Reading one face of a DUF4911 protein: a nanobody, changed one residue at a time

Our target is a DUF4911 domain-containing protein from Thermodesulfobacteriota, a bacterial group; DUF stands for "domain of unknown function". The sequence we worked with may be a single domain of it.

Target sequence: MTNLPSDQNRCCRALYLRIAPARIGLLKFLLEGYDNLAVLSTDEARSGCVRLLVPRSRYQELMRFLTAIAGKLHA

The site has two halves. One is a strand, with Arg13, Leu15, Tyr16, Leu17 and Arg18, running into a loop at Ile19. The other is a helical face, with Tyr59, Gln60, Met63, Arg64, Thr67, Ala70 and Leu73, followed by His74 in a loop. So a binder meets greasy side chains, two arginines on the strand, and polar groups around the edges.

The binder is a nanobody, a single antibody domain that binds through three loops, CDR1 to CDR3. Residues are numbered sequentially along each chain, not by an antibody scheme.

Starting binder: QVQLQESGGGLVQAGGSLRLSCAASGGTSSIDAMGWFRQAPGKEREFVAASDWNDGSTYYADSVRGRFTISRDNAKNTVYLEMNSLKPEDTAVYYCAAQNIWVSDYYNPAIYAFWGQGTQVTVSS

Co-folded model of the target and the binder:
Amino acid sequence: MTNLPSDQNRCCRALYLRIAPARIGLLKFLLEGYDNLAVLSTDEARSGCVRLLVPRSRYQELMRFLTAIAGKLHA
Amino acid sequence: QVQLQESGGGLVQAGGSLRLSCAASGGTSSIDAMGWFRQAPGKEREFVAASDWNDGSTYYADSVRGRFTISRDNAKNTVYLEMNSLKPEDTAVYYCAAQNIWVSDYYNPAIYAFWGQGTQVTVSS
């Protein structure tokens, strides 16, 4: 039986970013230091395309975090 | 800080056309995408169109696809919204916005770090 979308604690949202490939490790480190805000996996590491899994309840927090650290993620 | 200034709004008859401009100034090297949102009285701000500044991809809300075109001036830090076949339902304040990091959720206002003050577009029937 699949859970309905209303179960926020068991539902994550996938978000894709494009960042400098050399900065992927930094992003992972920063996310882990921010109470493991999102789980990072690489989609296309050489192109800098990464996927973040974030609980729906923390989605807005992740958006604010990303805009705040964006300068650290460019080459 | 990046500053955004919209222009080109006004009153136009249904079926008409209008071109909005948004000039970016200050730290513009940090911009990864620009887009347009709109807000009619009593409604929430809604996504209209966005342009990815890295690969040139464009995105549109279903309600405007085929009628609106977003474009960029390579010589200036300016984005345009060409609005054709305008309807009274397009009446709103139009806001220019910019992302300082590209994110797949381009329709979500929360990922846009910089915003203009808005320009009024009124479509009379």

In the starting model, CDR3 did most of the work. Binder Ile101, Trp102 and Val103 lay against greasy parts of the target, Ser104 hydrogen-bonded to the backbone of target Tyr16, and Asp105 formed a salt bridge with target Arg13. In CDR2, Asp52 paired with target Arg18. The structures are models, and the binding effects, however plausible, are computed predictions, not measurements.

At each step, one swap was made on the best design so far, which I'll call the parent. A swap that gave a better predicted binder became part of the next parent; otherwise the parent stayed as it was.

The first step was asparagine 108 to histidine, in CDR3. In the parent, Asn108 made a hydrogen bond to target Tyr59. The swap was predicted to improve binding, so His108 was carried forward. The histidine lay against Tyr59, Gln60 and Met63, a broader footprint on the helix. Elsewhere the salt bridge between binder Asp52 and target Arg18 disappeared, evidently without cancelling the predicted gain. A likely reason is that the larger, aromatic side chain covered more of this mixed patch.

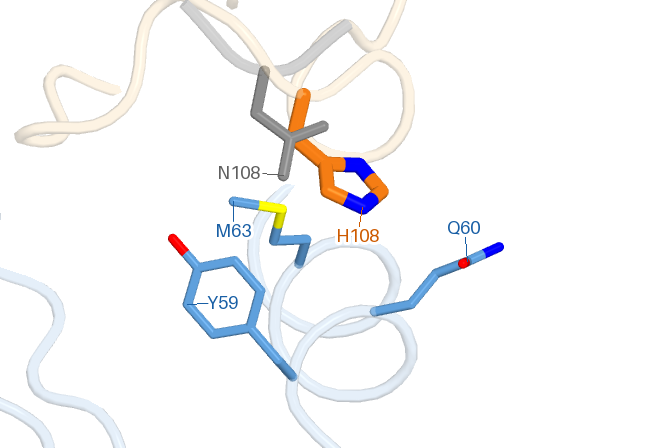
Asparagine 108 to histidine beside target residues Tyr59, Gln60 and Met63, with the old side chain in gray, the new one in orange and the target's residues in blue. Throughout, dashed lines are the polar contacts of just the one model drawn; only those that persist from model to model count as bonds in the text.

Next came aspartate 105 to serine, also in CDR3. Asp105 held a salt bridge with target Arg13, hydrogen-bonded to target Tyr59 and rested against Met63. The swap was computed to be strongly unfavorable, and the parent kept its aspartate. Ser105 still reached Tyr59 with a hydrogen bond, but its other two contacts were gone. Serine carries no charge, so the arginine probably lost its partner, and that seems the simplest explanation for the drop.

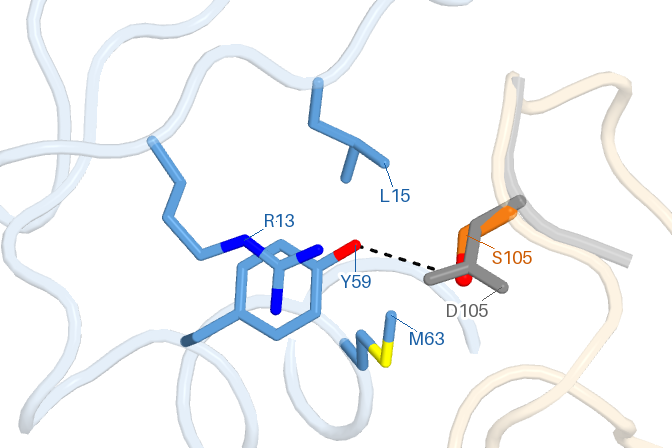
Aspartate 105 to serine, with target residues Arg13, Leu15, Tyr59 and Met63.

The following step was asparagine 100 to arginine, near the start of CDR3. In the parent, the backbone of Asn100 hydrogen-bonded to target His74. Arginine made a poorer predicted binder, and the parent was unchanged. The backbone bond survived, and the new side chain lay against target Ala70. Several neighbors even gained contacts, though His108 came away from Gln60. The contacts alone do not account for the result; one possibility is that a long, charged side chain was poorly suited to a spot beside a small, greasy alanine.

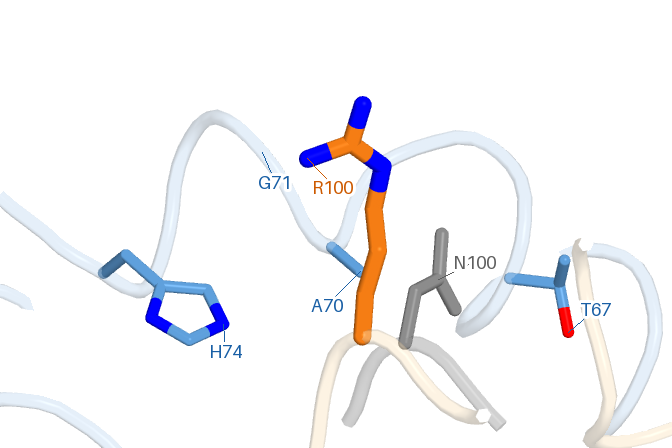
Asparagine 100 to arginine, with target residues Thr67, Ala70, Gly71 and His74.

We then moved to CDR1, for aspartate 32 to tyrosine. Asp32 had only a marginal contact with target His74. The swap was predicted to be advantageous, and Tyr32 joined the parent alongside His108. The tyrosine both hydrogen-bonded to His74 and lay against it. Tyrosine offers an aromatic ring and a polar hydroxyl in one side chain, which probably suits a histidine neighbor.

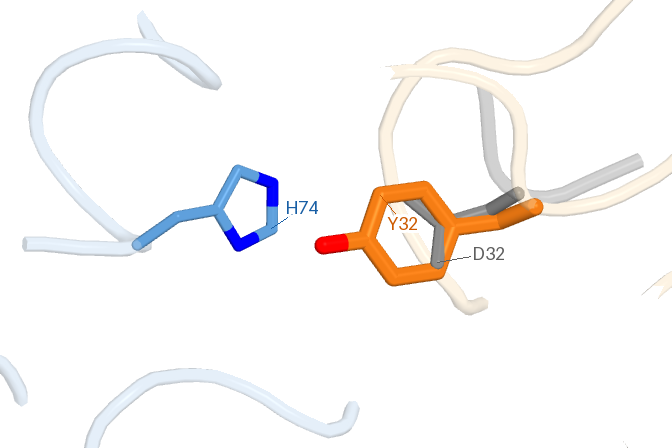
Aspartate 32 to tyrosine, with target residue His74.

Back in CDR3, the next swap was alanine 113 to lysine. Ala113 sat against target Thr67. The change was predicted to be tolerated, with binding about the same, so the parent kept alanine. Lys113 still touched Thr67 and made no other lasting contact. The extra length and charge apparently found neither a partner nor a serious clash.

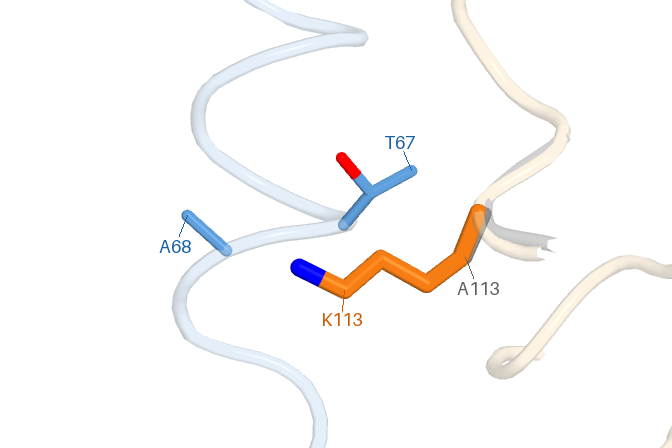
Alanine 113 to lysine, with target residues Thr67 and Ala68.

Valine 103 to isoleucine followed. Val103, in the middle of CDR3, packed on target Leu17. Isoleucine was predicted to impair binding, and valine stayed in the parent. Yet Ile103 touched more of the target than valine had: Leu15 and Met63 as well as Leu17. More greasy contact did not mean better predicted binding here, and perhaps the added bulk was awkward to fit.

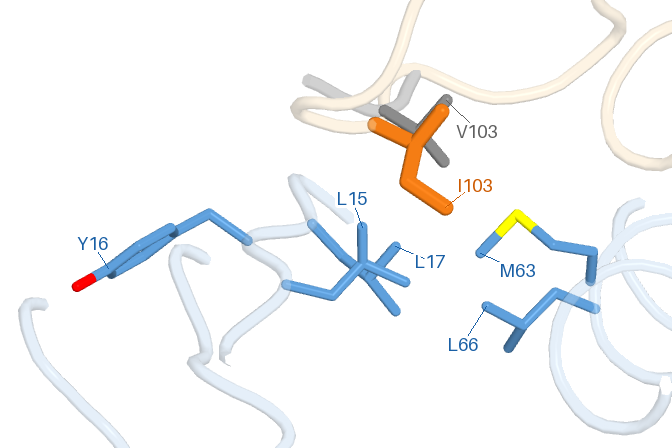
Valine 103 to isoleucine, with target residues Leu15, Tyr16, Leu17, Met63 and Leu66.

The next step took isoleucine 101 to asparagine. Ile101 nestled against target Ile19 and Ala70, both greasy. The asparagine version was a much poorer predicted binder, and the parent stood. The model gave no trustworthy placement for this complex, so there are no new contacts to describe. A polar amide is a poor substitute for a greasy side chain among greasy neighbors, which is the probable cause.

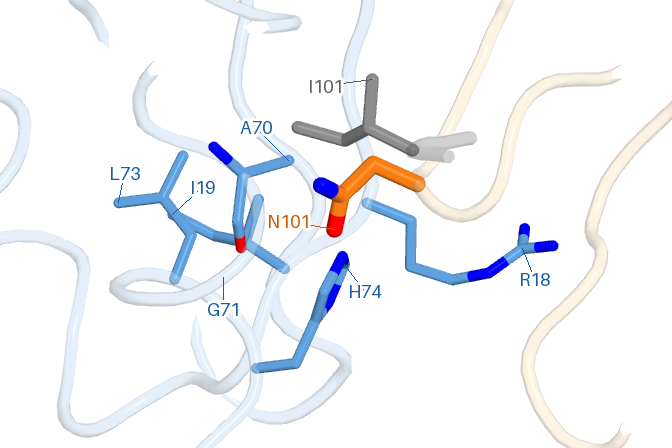
Isoleucine 101 to asparagine, laid onto the earlier design's pose, with target residues Arg18, Ile19, Ala70, Gly71, Leu73 and His74.

Then came serine 104 to aspartate. Ser104 lay against target Tyr16 and hydrogen-bonded to its backbone through both its own backbone and its side chain. Binding was predicted to be essentially unchanged, and the parent kept serine. Asp104 reproduced every one of those contacts, while the neighbors shifted a little: Trp102 left Tyr16, Val103 left Leu17, and Asn100 settled on Ala70. Both side chains are small and can hydrogen-bond, which may be why the swap was neutral.

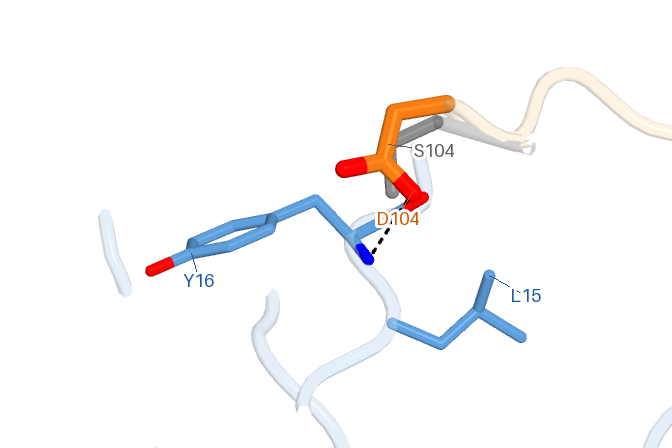
Serine 104 to aspartate, with target residues Leu15 and Tyr16.

We returned to CDR1 for tyrosine 32 to leucine. The parent's Tyr32 hydrogen-bonded to target His74 and packed on it. Leucine was computed to be highly unfavorable, so tyrosine remained. Leu32 made only slight contact with His74, and in CDR3, Ile101 lost both Ile19 and Ala70 while Val103 lost Leu17. Leucine has neither a ring nor a hydroxyl, so the loss of the histidine contact likely contributed, although the disturbance in CDR3 may matter as much.

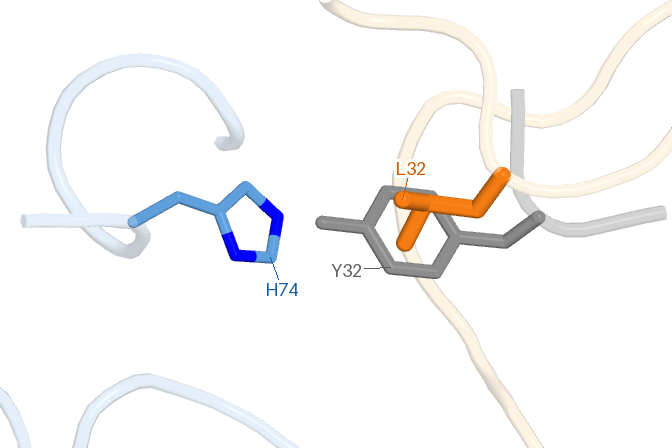
Tyrosine 32 to leucine, with target residue His74.

Isoleucine 101 was changed again, this time to aspartate. As before, the isoleucine rested on target Ile19 and Ala70. The aspartate was predicted to be severely damaging, and the parent did not change. Once more the model could not place the complex reliably. A negative charge among greasy side chains is costly to bury, which fits the earlier result with asparagine.

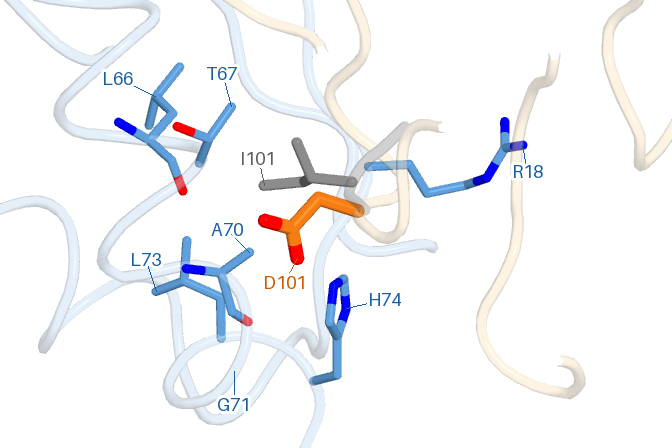
Isoleucine 101 to aspartate, laid onto the earlier design's pose, with target residues Arg18, Leu66, Thr67, Ala70, Gly71, Leu73 and His74.

Next door, tryptophan 102 was swapped for proline. Trp102 covered target Tyr16, Leu17 and Arg18, and its backbone hydrogen-bonded to the backbone of Arg18. This too gave a far poorer predicted binder, and tryptophan was kept. Pro102 retained the backbone bond and some contact with Arg18, but lost Tyr16 and Leu17. Ile101 also moved, exchanging Ile19 for Leu17. Proline is much smaller and has no aromatic ring, so it probably left much of the strand uncovered.

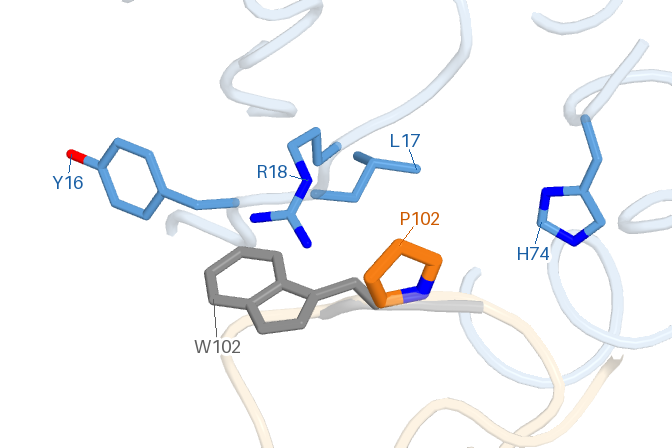
Tryptophan 102 to proline, with target residues Tyr16, Leu17, Arg18 and His74.

The step after that was histidine 108 to glutamine. The parent's His108 packed on target Tyr59, Gln60 and Met63. The two versions were predicted to bind about equally well, and histidine stayed. Gln108 hydrogen-bonded to Gln60 and kept Met63, but gave up Tyr59. A new polar contact may have made up for the lost packing.

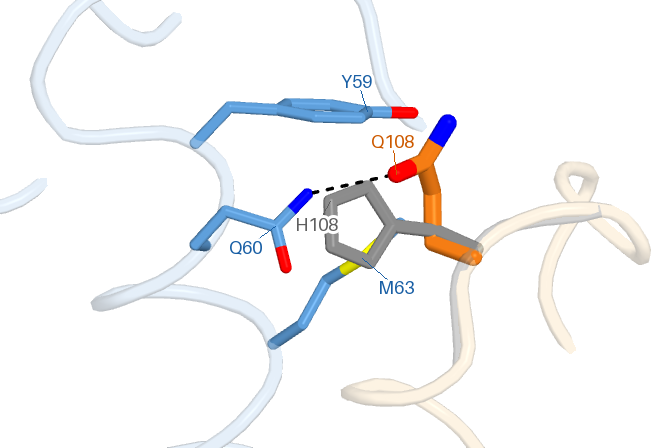
Histidine 108 to glutamine, with target residues Tyr59, Gln60 and Met63.

Tyrosine 112 to phenylalanine removed a single hydroxyl group near the end of CDR3. Tyr112 had no more than a glancing contact with target Thr67. Even so, phenylalanine was predicted to impair binding, and the parent kept tyrosine. Phe112 had no steady contact with the target. The larger changes were elsewhere: Ile101 left Ile19, and Trp102 lost both its packing on Arg18 and its backbone bond there. Perhaps the hydroxyl helps hold the loop in shape, but the contacts to the target cannot show that directly.

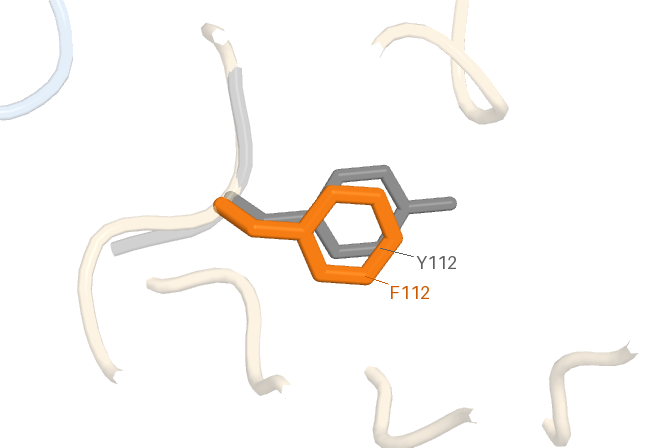
Tyrosine 112 to phenylalanine, with no target residue close enough to be drawn.

Position 103 came up again, now as valine 103 to threonine. Val103 packed on target Leu17. Threonine was a better predicted binder, and it entered the parent with His108 and Tyr32. Thr103 touched Leu15 as well as Leu17, and Asn100 gained contact with Ala70. Threonine is close to valine in size but more polar, so it may have gained reach without the bulk of isoleucine.

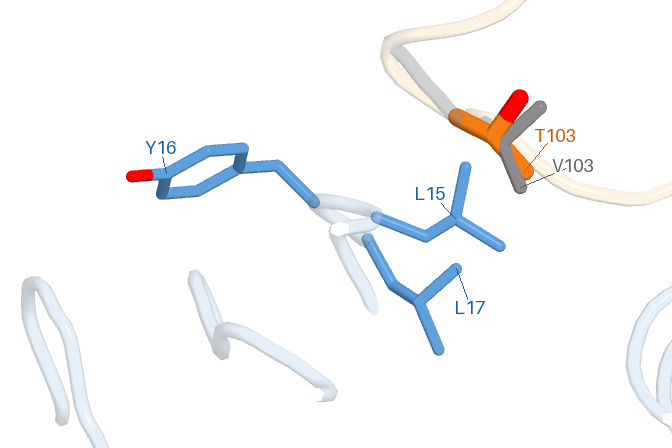
Valine 103 to threonine, with target residues Leu15, Tyr16 and Leu17.

Alanine 113 to lysine was then repeated on this new parent, where Ala113 again sat against target Thr67. Predicted binding was again about the same, and alanine stayed. Lys113 kept the Thr67 contact, while Asn100 lost Ala70 and Ile101 lost Ile19. The position still looked permissive, probably because the lysine found no strong partner.

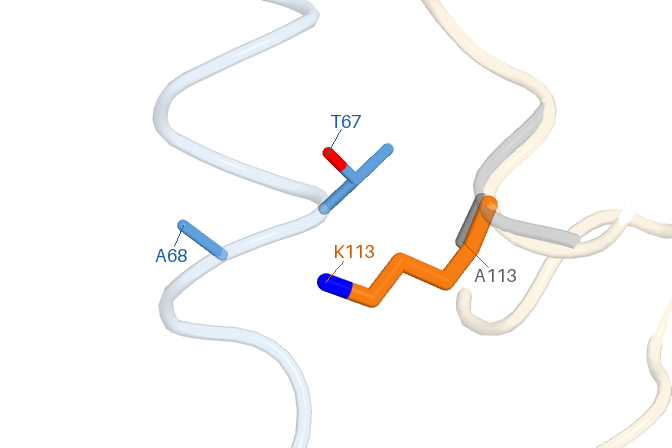
Alanine 113 to lysine on the newer parent, with target residues Thr67 and Ala68.

Tyrosine 32 to aspartate put the starting residue back in CDR1. Tyr32 was hydrogen-bonded to target His74 and packed against it. The reversal was computed to be unfavorable, and tyrosine was retained. Asp32 had no steady contact with the target, and Asn100 also came off Ala70. Aspartate is smaller and lacks the aromatic ring, so it probably could not replace what tyrosine offered.

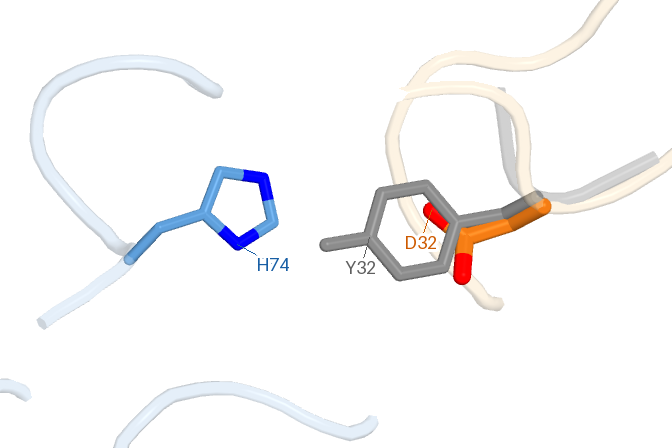
Tyrosine 32 to aspartate, with target residue His74.

That left the parent from the threonine step as the overall best. It carries three swaps from the start: aspartate 32 to tyrosine, valine 103 to threonine and asparagine 108 to histidine. Together they are predicted to improve binding by a large margin.

Final binder: QVQLQESGGGLVQAGGSLRLSCAASGGTSSIYAMGWFRQAPGKEREFVAASDWNDGSTYYADSVRGRFTISRDNAKNTVYLEMNSLKPEDTAVYYCAAQNIWTSDYYHPAIYAFWGQGTQVTVSS

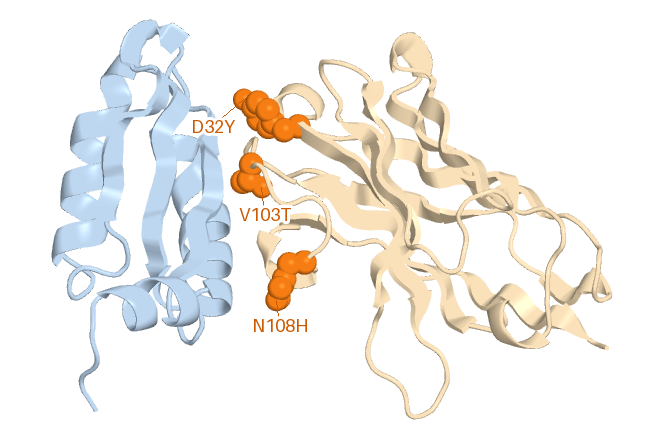
The whole final complex, with the target in pale blue, the binder in pale orange and the side chains that differ from the start as orange spheres.

So what does this target want from a binder? The predictions favor a CDR3 that covers the strand and reaches the helix, with support from CDR1. At 101 they favor a greasy side chain against Ile19 and Ala70, and both polar replacements were heavily penalized. At 102 they favor a broad aromatic one over Tyr16, Leu17 and Arg18; proline was a poor substitute. At 103, a compact side chain seems best, with threonine ahead of valine and valine ahead of isoleucine.

At 105, keep the negative charge facing Arg13, since a hydrogen bond to Tyr59 alone did not suffice. At 104, a small side chain able to hydrogen-bond to the backbone of Tyr16 is enough, whether serine or aspartate. At 108, histidine improved on asparagine, and glutamine matched histidine, so reach across the helix appears to matter more than a ring.

At 32, tyrosine beside His74 was favored over both aspartate and leucine. Asn100 is better not replaced by arginine, and Tyr112 is better left with its hydroxyl, though the reasons for both are less certain. Position 113 accepts alanine or lysine, so it offers freedom but little predicted gain. Above all, avoid putting polar groups into the greasy pocket around 101, and don't assume that a bigger side chain with more contacts will bind better.